# Mutating a minibinder against a DUF309 domain-containing protein

The target was a DUF309 domain-containing protein from the Terrabacteria group.

Target sequence: MKHTLAAIALEAIDRPDRARLLDALVAYAQRSGSRYGVAVAPLARAAGMAPGEARRRLTGTGLFEAAGDGDAGRITLAAPFRPFAAYLRRQTDRTAAAVRLLGAPRRAGIPEEIWRAAALFNAGLFFECHEYLEGVWRSTPGPERAFYHGLVQAAAGCYHLEKGNTHGARTLIQKAVAKLEPYAPAYREVAVAAFLAELRRVLTWLDRVPLPRGKPPLPTLDLVGSARPKPRR

Starting binder: SDDEAAELLENIQRRARHGERRLKAAVADQKDYSEAALRGMRKAERGLKKVKGMLAEKNPDLPAAHFALEAFLDPLFEYISHQ

This is the structural model for those sequences.
Amino acid sequence: MKHTLAAIALEAIDRPDRARLLDALVAYAQRSGSRYGVAVAPLARAAGMAPGEARRRLTGTGLFEAAGDGDAGRITLAAPFRPFAAYLRRQTDRTAAAVRLLGAPRRAGIPEEIWRAAALFNAGLFFECHEYLEGVWRSTPGPERAFYHGLVQAAAGCYHLEKGNTHGARTLIQKAVAKLEPYAPAYREVAVAAFLAELRRVLTWLDRVPLPRGKPPLPTLDLVGSARPKPRR
Amino acid sequence: SDDEAAELLENIQRRARHGERRLKAAVADQKDYSEAALRGMRKAERGLKKVKGMLAEKNPDLPAAHFALEAFLDPLFEYISHQ
């Protein structure tokens, strides 16, 4: 499920004004409650599309199955994916939050890839942010290459941190700090000094014995001259 | 429908081929020969073999094949991300 939802998220941030599949997923997540199945007609109405379109978009993900015809039909989460319904809802909410941030005009001087990466990161889409930035990093020559690699490592580190893989998180965040240090205090409109302080705070948290209970301190990727709202959770 | 099933199968096959290319590239660039890295590599290779076997069936169970694809892509990511 993670990889399918990540592909949907990356497509949605690429064309935020055309995120129709995301609209259908949001409607499903809101209406399914503790069940796996929903009626197509109310879902489609909530998503602002025809029932046949909503059905086709959701079944086209391979996460859902449909039964019945058109307006009278139902959509259900396919059996192998049902144990991950809560993950589906969380990631859908986070993706919608990232798309809403990208709906605002991009401030002058902010590189597009930074604008999109910050939206993913600050929405808690750390795996998706890693996948996005890896593509940017691979195609980036010159002095900017190491900067993007450091951001890739930070996103992967935060992914592992949220999953409770403390060893993987520590290793990747240490690499990210070392790689980003030369770009302080700011680079390509990223507030690098502030981000480094947050990453070091995570490393301090990871060194506590015993490790604190509860949620780890997840960083934000702040841009120069703005305090972006932190996504909830 | 037969059209929807054919599109899903093609999507799963395309994603499996892409994952295979990523795995082959990572194996070719292998620099860490620790037991953890080699276990990660073998886990990804077993996941790919399972997906290919399911997709070779006469009438594949597409939800199960899609789930197996996701189960392959996870260890592939873990293996690659340690580079």

All structures and changes in binding described here were predicted, not measured.

## Trial 1: Arg22→Pro and Phe77→Leu

Arg22→Pro with Phe77→Leu caused a large predicted loss of binding relative to the starting design. The binder's Arg22 had sat near the like-charged target Arg138, while its Phe77 packed against the target's Phe127, His130 and Tyr159. The variant could not be placed reliably on the target. Proline probably disrupted helix 1, and leucine may have underfilled the aromatic site.

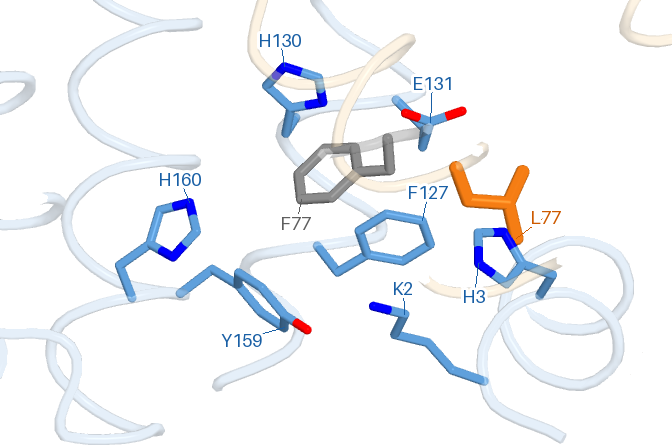
Phe77→Leu overlaid on the earlier pose near target Phe127, His130 and Tyr159, with the old side chain gray, the new one orange and target residues blue. These views use one predicted model apiece and draw its polar contacts as dashes; the description keeps to bonds found in a majority of the models.

## Trial 2: Arg15→Met and Phe67→Leu

The binder bearing Arg15→Met and Phe67→Leu was predicted to engage the target more tightly than the starting design. On helix 1, Arg15 had only grazed the target's His3 and Thr4, whereas methionine packed against both. On helix 3, Leu67 kept the phenylalanine's contacts with target Pro80 and Phe81 but gave up Phe84. A flexible, nonpolar side chain at 15 may have fitted better, though neither mutation was tested alone. Both were carried forward.

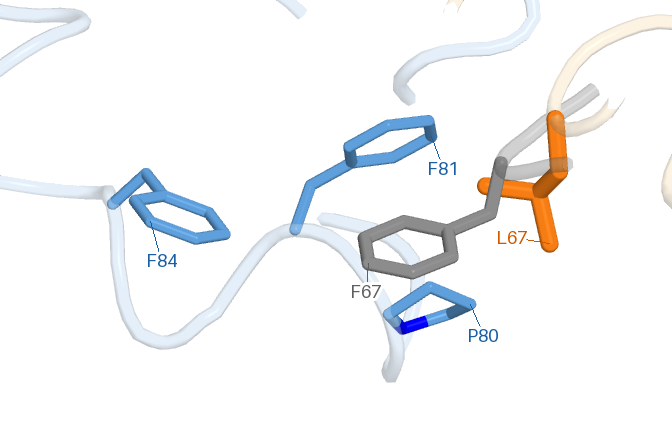
Phe67→Leu beside target Pro80, Phe81 and Phe84.

## Trial 3: His66→Ser and Leu67→Lys

His66→Ser and Leu67→Lys made the binder far inferior, in predicted binding, to the best design so far. The binder's His66 had hydrogen-bonded to target Thr4 and the Gly62 backbone, and both it and Leu67 had packed against target Phe81. Neither replacement held a lasting contact. Serine was presumably too short, and lysine's charge ill suited to a hydrophobic patch.

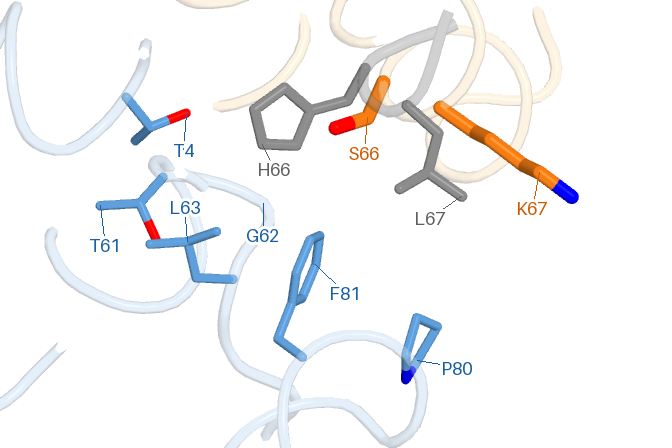
His66→Ser and Leu67→Lys near target Thr4, Gly62, Pro80 and Phe81.

## Trial 4: Ala25→Gly and Ala26→Ile

For Ala25→Gly with Ala26→Ile, the computed consequence for complex formation was a loss. The binder's Ala25 had packed against target Arg138, which glycine only brushed. Position 26 went from no stable contact to a glancing one with the same arginine. Glycine and branched isoleucine both favor helices less than alanine does, so helix 1 may also have suffered.

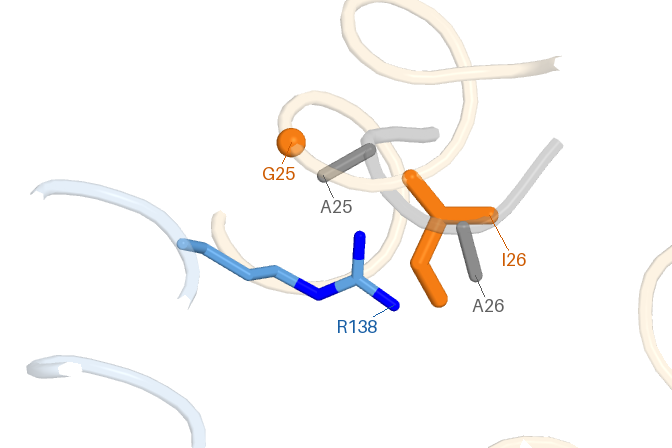
Ala25→Gly and Ala26→Ile beside target Arg138.

## Trial 5: Leu8→Glu and Gln83→His

With Leu8→Glu and Gln83→His, the binder was expected to hold the target less tightly than the best design so far. Leu8 on helix 1 had covered target Gly60 and Gly62. Glutamate kept only Gly62, and the binder's His66 lost its hydrogen bond to that residue. At the binder's C-terminus, His83 merely skimmed target Trp137 and His149, much as glutamine had skimmed His149. Placing a charge against the glycines seemed the likelier cost.

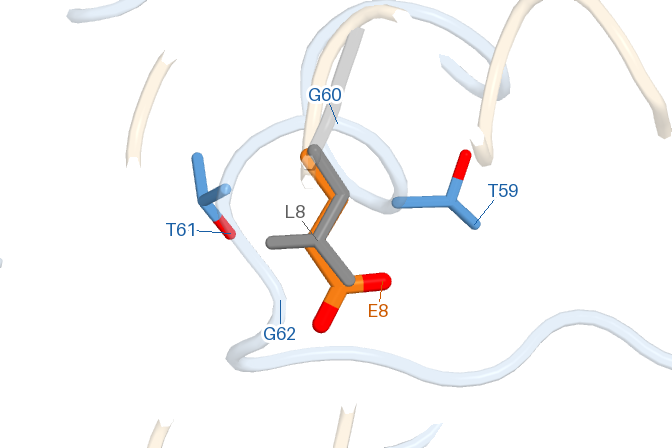
Leu8→Glu beside target Gly60 and Gly62.

## Trial 6: His66→Phe

His66→Phe left predicted binding on par with the best design so far and was not kept. Phenylalanine gave up the hydrogen bonds to target Thr4 and Gly62, but still packed against Gly62 and Phe81 and reached Leu63 too. Hydrophobic packing apparently made up for the polar contacts, suggesting that a ring of either kind suited this position.

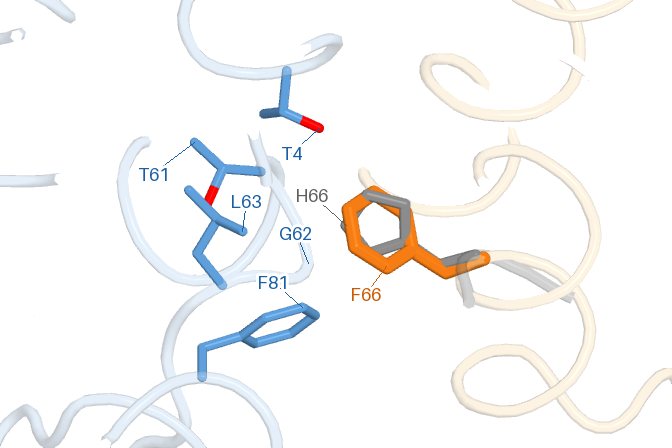
His66→Phe among target Thr4, Gly62, Leu63 and Phe81.

## Trial 7: Ala28→Glu and His66→Phe

Ala28→Glu together with His66→Phe made no appreciable difference to predicted binding. The binder's Phe66 again traded hydrogen bonds for packing against target Gly62, Leu63 and Phe81. Position 28 on helix 1 had no persistent target contact as either residue, consistent with the added charge mattering little. Neither mutation was retained.

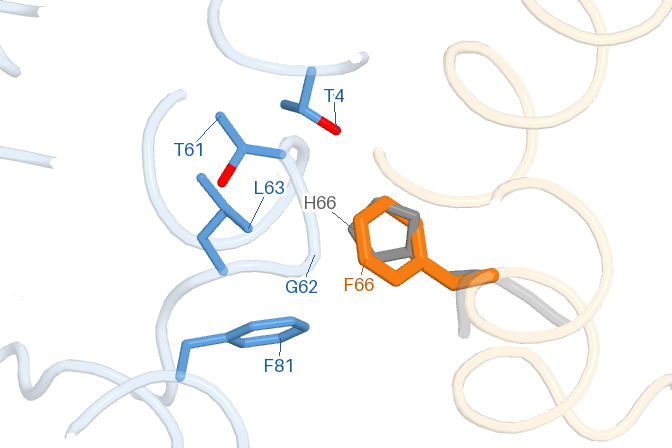
His66→Phe, in the double mutant, near target Gly62, Leu63 and Phe81.

## Trial 8: Tyr33→Arg

The binder carrying Tyr33→Arg was modelled to bind more tightly than the best design so far. Position 33 lay in a binder loop, where neither side chain kept hold of the target, and the binder's Ala25 actually lost its packing against target Arg138. The contacts therefore did not explain the gain, although an effect on the binder's own fold was possible. Arg33 was carried forward.

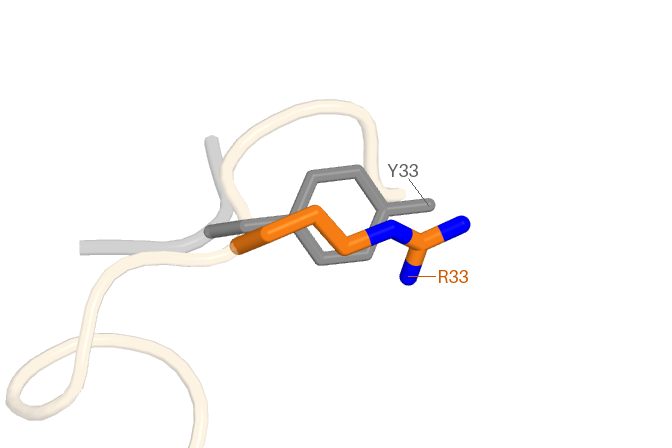
Tyr33→Arg, with no target residue close enough to be drawn.

## Trial 9: Glu70→Phe and Phe77→Tyr

Glu70→Phe and Phe77→Tyr produced a far poorer predicted binder than the best design so far. The binder's Glu70 had capped the target's N-terminus, hydrogen-bonding to the backbone of Met1, His3 and Thr4 and to the Thr4 side chain. No dependable bound arrangement emerged for the variant. A bulky ring at 70 may have crowded that spot, or the added hydroxyl at 77 may not have fitted among target Phe127, His130 and Tyr159.

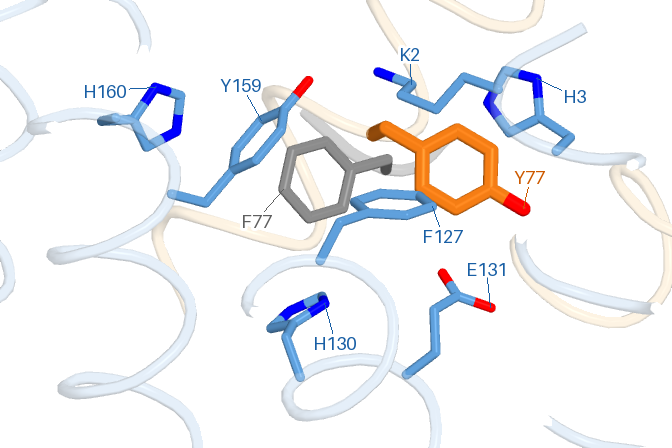
Phe77→Tyr near target Phe127, His130 and Tyr159.

## Trial 10: Leu8→Pro and Arg22→Thr

Leu8→Pro with Arg22→Thr brought a large computed loss. Proline kept contact with target Gly60 but not Gly62. The binder's Arg22, by now in a salt bridge with target Glu131, gave way to a threonine that only grazed target Arg138. The binder's Glu4 and Glu7 also lost their salt bridges to target Arg55 and Arg56, as might follow if proline distorted the start of helix 1.

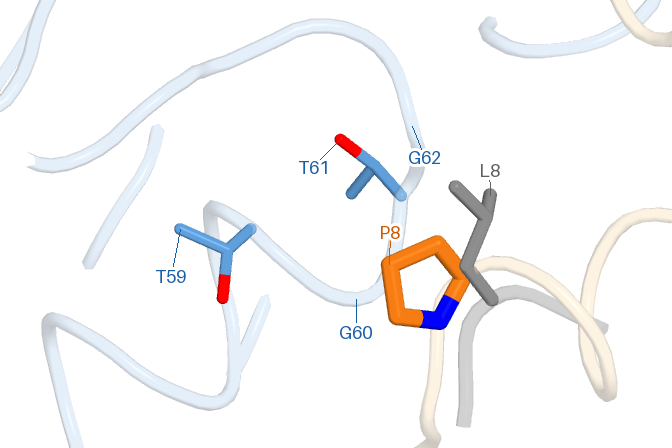
Leu8→Pro beside target Gly60 and Gly62.

## Trial 11: Glu7→Arg and Phe77→Leu

The binder with Glu7→Arg and Phe77→Leu was predicted to engage the target much less tightly than the best design so far. Its Glu7 had paired with target Arg56, whereas arginine put a positive charge beside Arg56 and Arg57. Leu77 packed against target His3 and Phe127 but lost His130 and Tyr159. Both repulsion and the missing aromatic ring could have contributed.

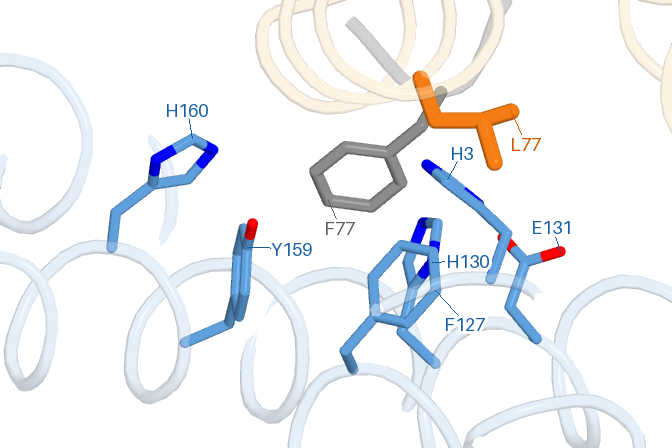
Phe77→Leu among target His3, Phe127, His130 and Tyr159.

## Trial 12: Glu4→Ser and Ser81→Ala

Glu4→Ser and Ser81→Ala made the binder superior, in predicted binding, to the best design so far. On helix 1, Ser4 exchanged a salt bridge with target Arg55 for a hydrogen bond to Thr59. On helix 3, Ser81 had made only faint contacts, but alanine packed against target Leu172 and its backbone hydrogen-bonded to Gln153. Nearby, the binder's Phe77, Glu78 and His82 gained contacts with target Ala156, His160 and Thr171, respectively. The end of helix 3 seemed to seat more snugly, though the credit could not be divided. Both mutations were kept.

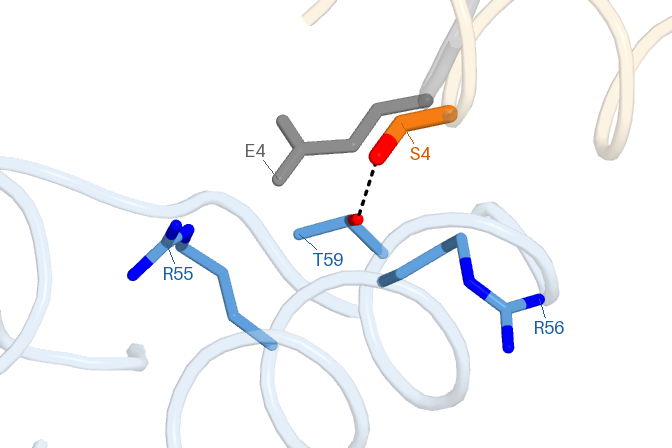
Glu4→Ser near target Arg55, Arg56 and Thr59.

## Trial 13: Glu7→Ser and Glu70→Leu

Glu7→Ser with Glu70→Leu yielded essentially no predicted change and was not adopted. The binder's Ser7 lost the salt bridge to target Arg56, and Leu70 replaced the hydrogen bonds to the target's N-terminus with packing against His3 and Phe81. Neither glutamate was evidently indispensable, perhaps because the new hydrophobic contact compensated.

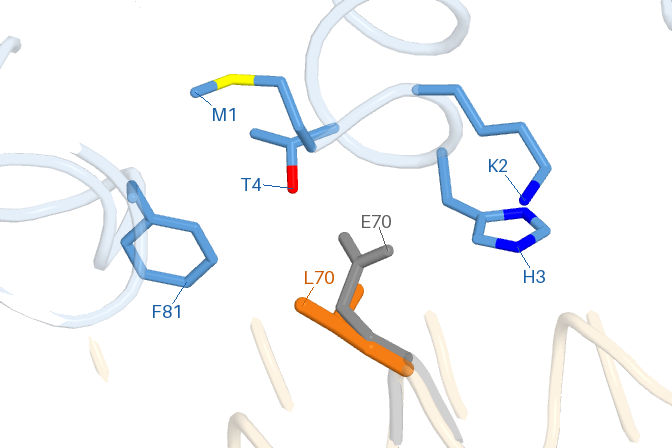
Glu70→Leu near target Met1, His3, Thr4 and Phe81.

## Trial 14: Ile80→Leu

The binder bearing Ile80→Leu was expected to bind less tightly than the best design so far. Ile80 on helix 3 had packed against target Glu134, but leucine only brushed Glu134 and His130. The binder's Phe77 also lost target His130 and Ala156, and its Asp74 lost a hydrogen bond to target His3. Since the two side chains are isomers, shape was the probable cause.

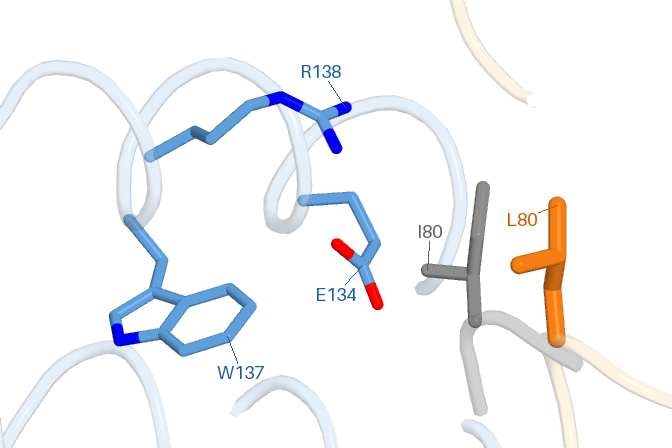
Ile80→Leu beside target Glu134, Trp137 and Arg138.

## Trial 15: Asp3→Glu and Leu8→Asp

For Asp3→Glu with Leu8→Asp, the predicted consequence was a large loss. The binder's Asp3 had only just reached target Arg56, while Leu8 had lain against target Gly60 and Gly62. The variant found no convincing position on the target. Asp3→Glu was conservative, so the short, charged side chain at 8 was the stronger suspect.

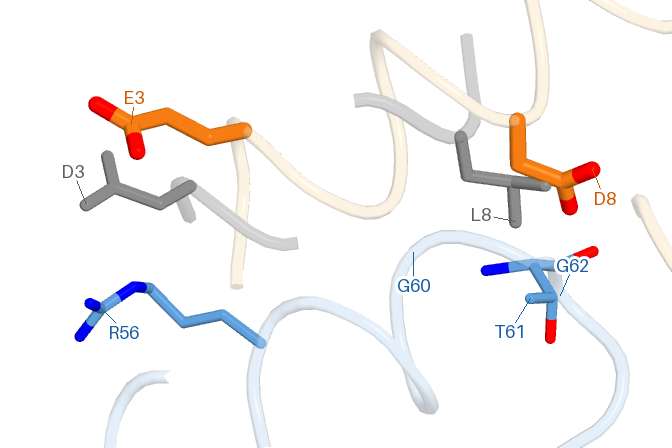
Asp3→Glu and Leu8→Asp near target Arg56, Gly60 and Gly62.

## The best design

The design from trial 12 was the overall best, with a confidently modelled interface and far better predicted binding than the start. It carried Glu4→Ser, Arg15→Met, Tyr33→Arg, Phe67→Leu and Ser81→Ala.

Final binder: SDDSAAELLENIQRMARHGERRLKAAVADQKDRSEAALRGMRKAERGLKKVKGMLAEKNPDLPAAHLALEAFLDPLFEYIAHQ

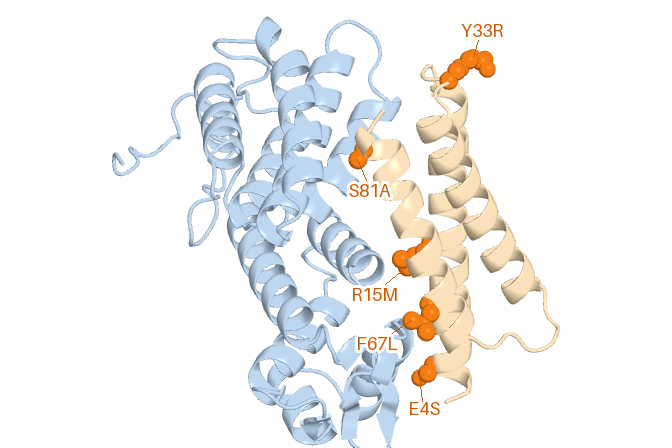
The final complex, with the target pale blue, the binder pale orange and the mutated side chains as orange spheres.

## What this target wants from a binder

Binder helices 1 and 3 carried the interface. On helix 3, the predictions favored Phe77 against target Phe127, His130 and Tyr159, isoleucine over leucine at 80, and a small nonpolar Ala81 against target Leu172. They favored a histidine or phenylalanine ring at 66 and leucine at 67, both against target Phe81. At the target's N-terminus, position 70 accepted hydrogen-bonding glutamate or, alongside Ser7, hydrophobic leucine.

On helix 1, they favored Leu8 over the target's glycines, Met15 against target His3, and Ser4 by target Thr59. The binder's Glu7, Arg22 and Asp29 complemented the target's Arg56, Glu131 and Arg138, respectively. Arg33 helped without a direct contact.

The predictions argued against proline or glycine within helix 1, charge at 8 or 67, a positive residue at 7, serine at 66, phenylalanine at 70, and leucine or tyrosine at 77. Each of these came paired with another mutation, so their individual costs remained inferences.